# Side-chain swaps in a minibinder for a DUF2190 family protein

The target is a DUF2190 family protein, or possibly one domain of it. The site spans its N-terminal strand, a short helix and nearby loops and strands. The binder has 63 residues in three helices, with helix 1 making most of the starting contacts.

Target sequence: MIKFNRISQIERSEYPFEDAVLKNDALNGDFGTITDGEFDTAAASFKAIMQNETGDDMGMPEYKIKAGEHVRVLDLTKFNGQAIEVYGAQLPAAYAKGDKLKSNASGKLVSGATVAPYLEVTDIVGNKIGLVAKIVAATAPVSGN

Starting binder: DDYYNYLRVRSIVEDFAWEAKKKGRFDLRKFEKAESELFELVRQNPSISNKEIRKEMRRLLRQ

All structures and binding effects here come from computational prediction, not from laboratory tests. Every swap is made in the binder, on the best design so far.

## 1. R10->W

Problem: Is R10->W, in helix 1, predicted to strengthen or weaken the complex?

Solution: It is predicted to strengthen it. Arginine hydrogen-bonds to the backbone of target F4 and N5, whereas tryptophan lies against target K3, F4, R6 and I7. The broad ring probably covers this stretch better, and it removes a positive charge near the target's basic K3 and R6. W10 is carried forward.

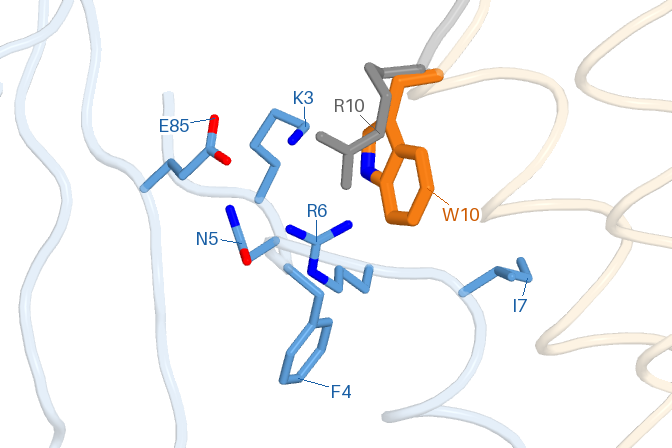
R10->W beside target K3, F4, N5, R6 and I7, with the old side chain gray, the new one orange and target residues blue. Here and below, any dashes link polar atoms that lie close in one sampled model; the text goes by what most predictions agree on, which may be fewer bonds.

## 2. A17->F

Problem: How does A17->F, in helix 1, stack up against the best design so far in predicted binding?

Solution: It falls behind. Alanine touches target I10, and phenylalanine reaches I7 and E11 as well, but binder R8 and S11 lose target M60 and binder W18 loses target S13. The ring may be too bulky to let the helix settle. A17 stays.

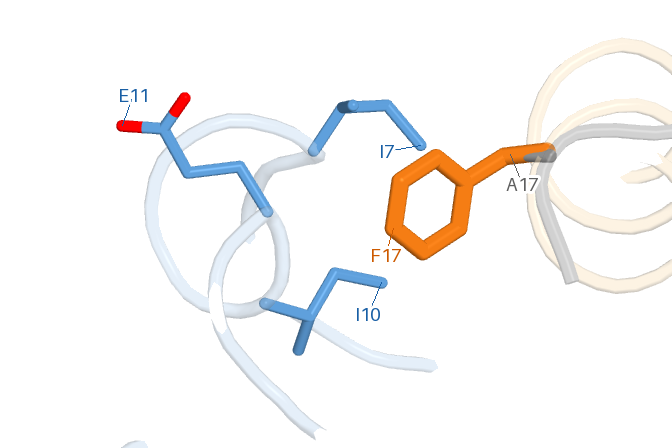
A17->F with target I7, I10 and E11.

## 3. F26->L/R54->I

Problem: Is F26->L/R54->I expected to enhance or reduce affinity?

Solution: It is expected to enhance it. In the loop after helix 1, leucine keeps phenylalanine's contacts with target I10 and E11 but lets go of I7. In helix 3, isoleucine trades arginine's hydrogen bond to the backbone of target E53 for a nonpolar contact with target M58. Binder W10 also gains a hydrogen bond to the backbone of target F4. Neither swap can be credited alone, and both are carried forward.

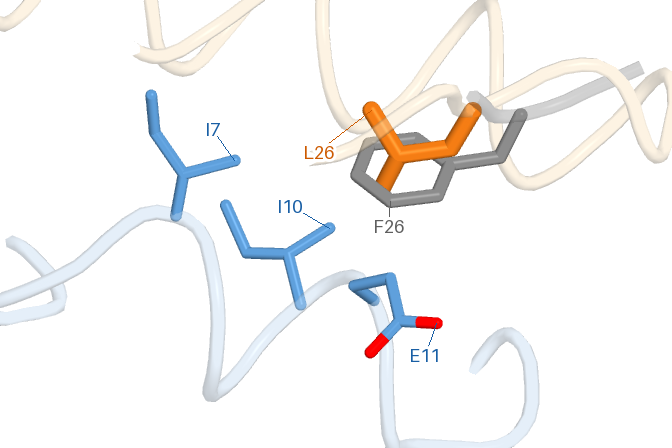
F26->L with target I7, I10 and E11.

## 4. L26->K

Problem: Does the loop swap L26->K tighten or loosen the modelled complex?

Solution: It does neither. Leucine rests against target I10 and E11, while lysine only grazes E11. The lost packing seems to cost little, and the opposite charges bring no evident net gain. L26 stays.

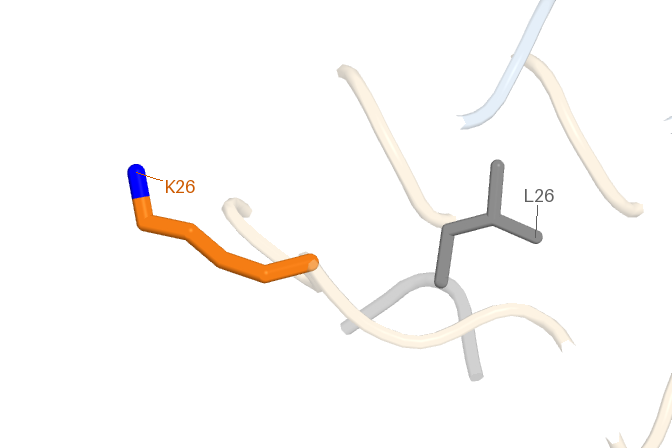
L26->K, with the old binder laid onto the new pose and no target residue near enough to draw.

## 5. N50->H

Problem: Where does N50->H, in helix 3, stand in predicted binding?

Solution: It is behind the best design so far. Asparagine just brushes target D56, whereas histidine presses against D56 and M58, and binder K21 loses target I10. The rigid ring may fit this loop poorly, though the contacts give no clear cause. N50 stays.

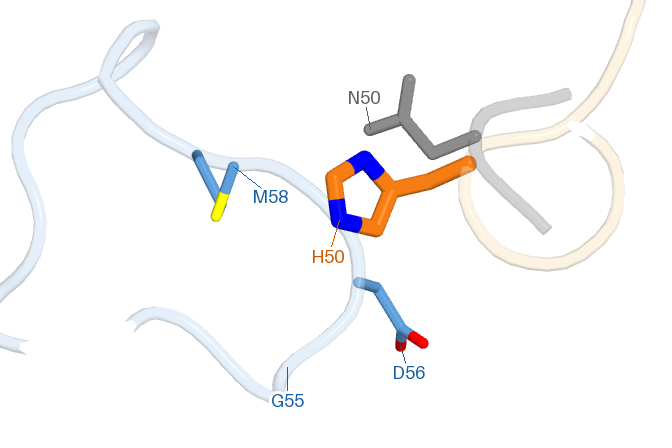
N50->H with target G55, D56 and M58.

## 6. K22->R

Problem: Should K22->R, in helix 1, raise or lower predicted affinity?

Solution: It is expected to do neither. Both long, positive side chains lie against target Y15, and the other contacts are unchanged, so either seems to serve. K22 stays.

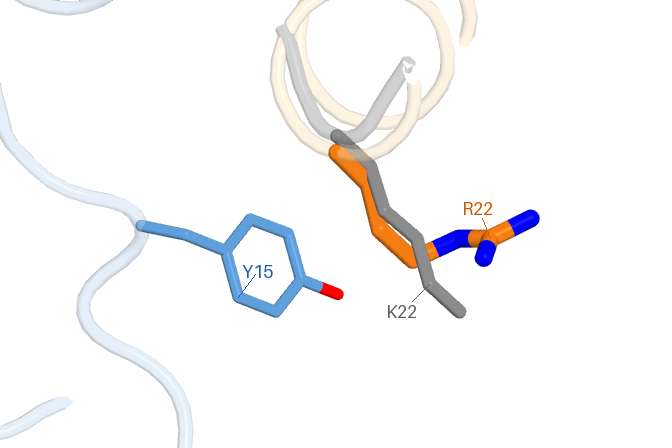
K22->R with target Y15.

## 7. K21->D

Problem: Does K21->D, in helix 1, strengthen or weaken the predicted complex?

Solution: It weakens it greatly. Lysine touches target I10 and hydrogen-bonds to the backbone of target E11 and S13. Aspartate touches I10 and E11 and bonds to the backbone of R12 instead, while binder W10 loses its bond to target F4. A short acid cannot donate hydrogen bonds to backbone carbonyls as lysine can, and it may be repelled by E11. K21 stays.

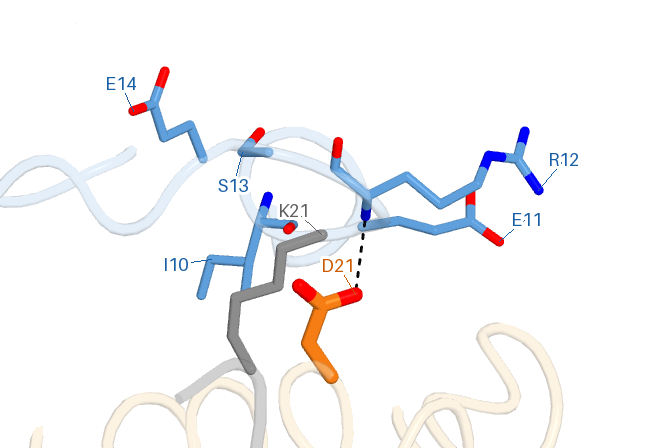
K21->D with target I10, E11, R12, S13 and E14.

## 8. L26->V/E35->A

Problem: How does L26->V/E35->A compare with the best design so far in predicted binding?

Solution: It is roughly level. In the loop, valine keeps target E11 but loses I10. In helix 2, alanine hardly reaches target I7, which glutamate rests against. Both contacts appear dispensable, although the swaps could offset each other. Neither is kept.

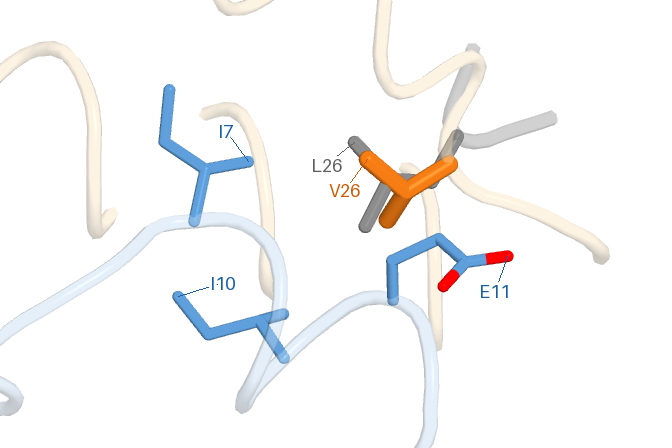
L26->V with target I7, I10 and E11.

## 9. E32->D

Problem: Is E32->D, in helix 2, expected to enhance or reduce affinity?

Solution: It is expected to reduce it. Both acids only skim target I7. Elsewhere, binder W10 loses target N5 and a few other contacts form, none of which explains the result. Aspartate's lower helix propensity is one possible cause. E32 stays.

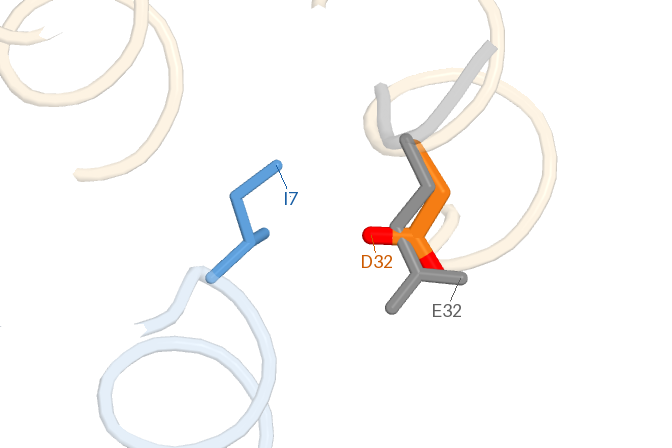
E32->D with target I7.

## 10. E14->H

Problem: Is the modelled complex stronger or weaker with E14->H in helix 1?

Solution: It is much weaker. Glutamate lies against target K3, F4 and I10, forms a salt bridge with K3 and hydrogen-bonds to the F4 backbone. Histidine keeps the backbone bond and touches target R6 and I10, but the salt bridge is gone. Binder W10 also loses target F4, N5 and R6. The swap probably both breaks a charge pair and displaces the tryptophan. E14 stays.

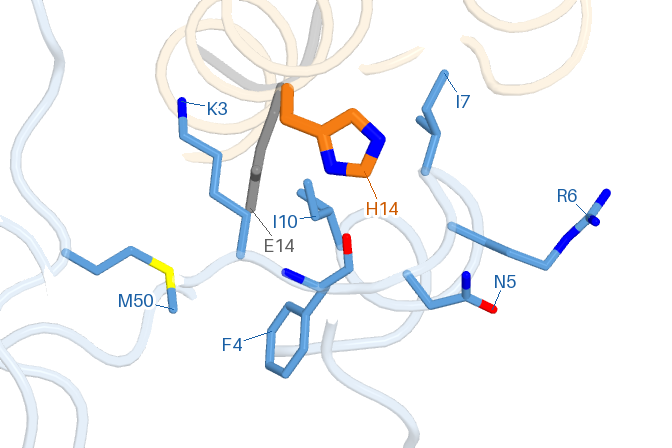
E14->H with target K3, F4, R6 and I10.

## 11. W10->K

Problem: How does W10->K, in helix 1, measure up in predicted binding?

Solution: It trails the best design so far. Tryptophan covers target K3 through I7 and bonds to the F4 backbone. Lysine offers only hydrogen bonds to the F4 and N5 backbone, as the original arginine did. This suggests that such bonds cannot replace the ring's broad contact. W10 stays.

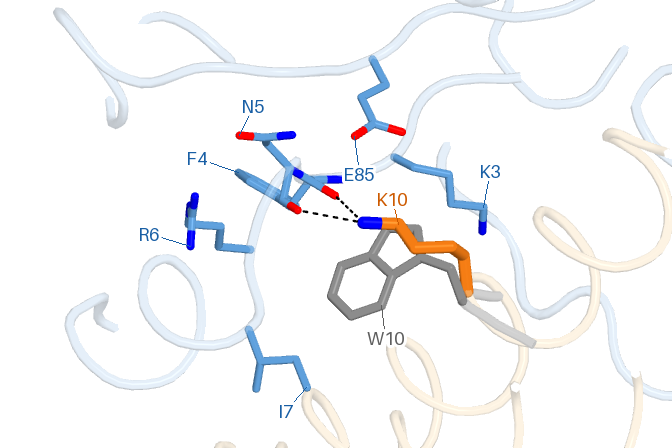
W10->K with target K3, F4, N5, R6 and I7.

## 12. W10->Y/W18->Y

Problem: Is W10->Y/W18->Y, both in helix 1, expected to raise or lower affinity?

Solution: It is expected to lower it sharply. Of the stretch that W10 covers, Y10 retains only target K3. Y18 keeps target I10, Y15, P16 and F17 but loses F4. The binder shifts, and its E14 loses target K3 and the bond to the F4 backbone. The smaller rings may fill the site less well, but the loss cannot be divided between them. Both tryptophans stay.

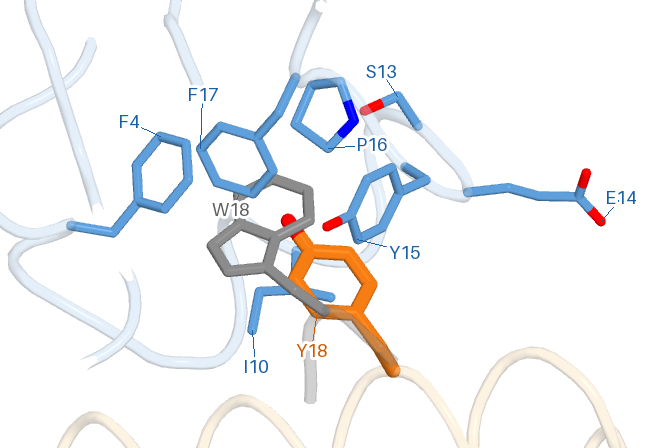
W18->Y with target F4, I10, Y15, P16 and F17.

## 13. W10->K/L26->F

Problem: Does W10->K/L26->F strengthen or weaken the computed complex?

Solution: It weakens it. In helix 1, lysine again replaces tryptophan's broad contact with hydrogen bonds to the backbone of target F4 and N5. In the loop, phenylalanine adds target I7 to I10 and E11, while binder F31 and E35 lose I7. W10->K alone is also unfavorable, so it is the likely cause, and F26 does not rescue it. Neither swap is kept.

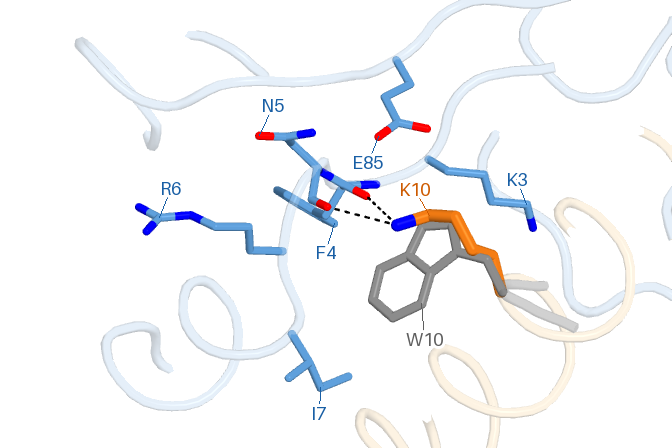
W10->K with target K3, F4, N5, R6 and I7.

## 14. E14->T

Problem: How does E14->T, in helix 1, stack up against the best design so far in predicted binding?

Solution: It is far behind. Threonine touches only target I10, giving up glutamate's contacts with target K3 and F4, including the salt bridge and backbone bond. Histidine keeps that backbone bond and also fares badly, so the acid's pairing with K3 is the likelier common factor. E14 stays.

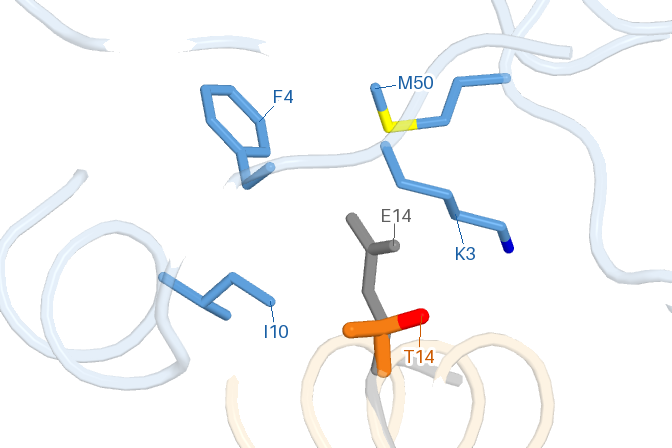
E14->T with target K3, F4 and I10.

## 15. L7->M

Problem: Is L7->M, in helix 1, predicted to enhance or reduce affinity?

Solution: It is predicted to reduce it. Leucine sits against target M1 and Y87, and methionine adds K3 and G59, while binder K21 loses target I10. The wider reach does not explain a loss, but flexible methionine may cost more to hold in place. L7 stays.

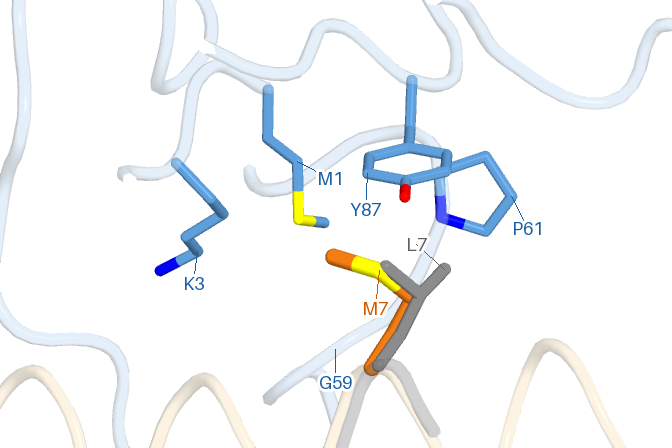
L7->M with target M1, K3, G59 and Y87.

## 16. F31->S

Problem: Does F31->S, in helix 2, tighten or loosen the predicted complex?

Solution: It tightens it. Serine touches target I7 just as phenylalanine does, and binder L26 and E32 now reach I7 too. Removing the ring may let these neighbors close in. Binder N50 gains a hydrogen bond to the backbone of target G55, but that bond also appears in several unfavorable mutants. S31 is carried forward.

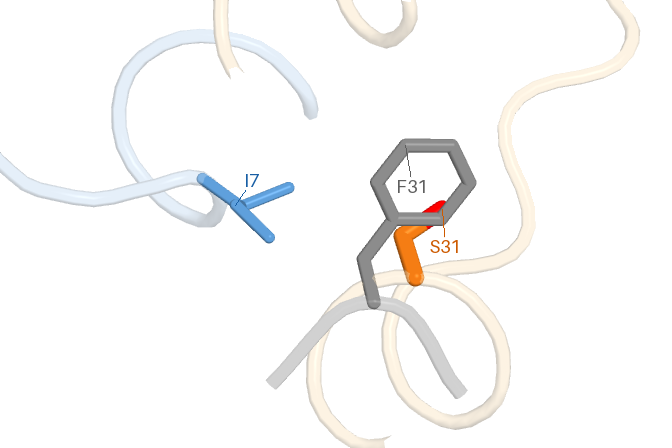
F31->S with target I7.

## What this target wants from a binder

The best design overall carries R10->W/F26->L/F31->S/R54->I. It is predicted to bind far better than the starting design, with a confidently modelled interface.

Final binder: DDYYNYLRVWSIVEDFAWEAKKKGRLDLRKSEKAESELFELVRQNPSISNKEIIKEMRRLLRQ

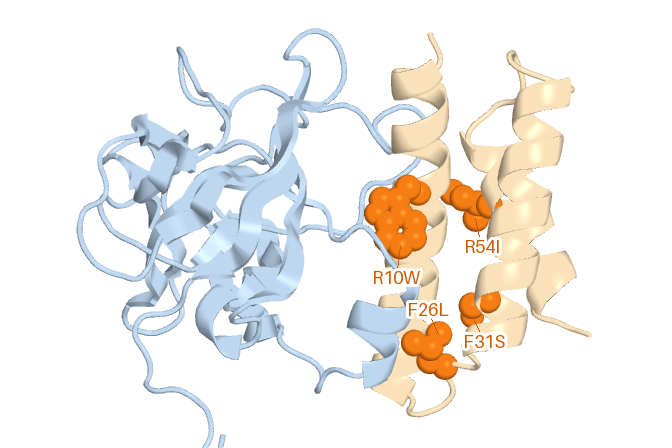
The final complex, with the target pale blue, the binder pale orange and side chains that differ from the start as orange spheres.

Binder helix 1 carries the interface. The predictions favor tryptophan at position 10, spread over target K3 through I7, glutamate at 14 beside target K3 and F4, and lysine at 21 to reach the backbone of target E11 and S13. They also favor leucine at 7 against target M1 and Y87, and a small alanine at 17 facing target I10. Binder W18 sits among target F4, I10, P16 and F17, though it is never swapped alone. Binder D15 forms a salt bridge with target R72, and binder Y3 and Y6 contact the target's strands, but these three are untested.

Outside helix 1, the predictions favor serine over phenylalanine at binder position 31, glutamate over aspartate at 32 and asparagine over histidine at 50. L26 and I54 are supported only as a pair, and position 26 appears tolerant. At the end of helix 1, position 22 accepts lysine or arginine.

The swaps with the largest predicted losses, and so the ones to avoid, remove the acid at 14, put an acid at 21 or shrink both tryptophans to tyrosine. A long basic side chain at 10 is also disfavored. Touching more of the target is no guarantee of a gain, since F17, H50 and M7 each reach further and each lower predicted binding.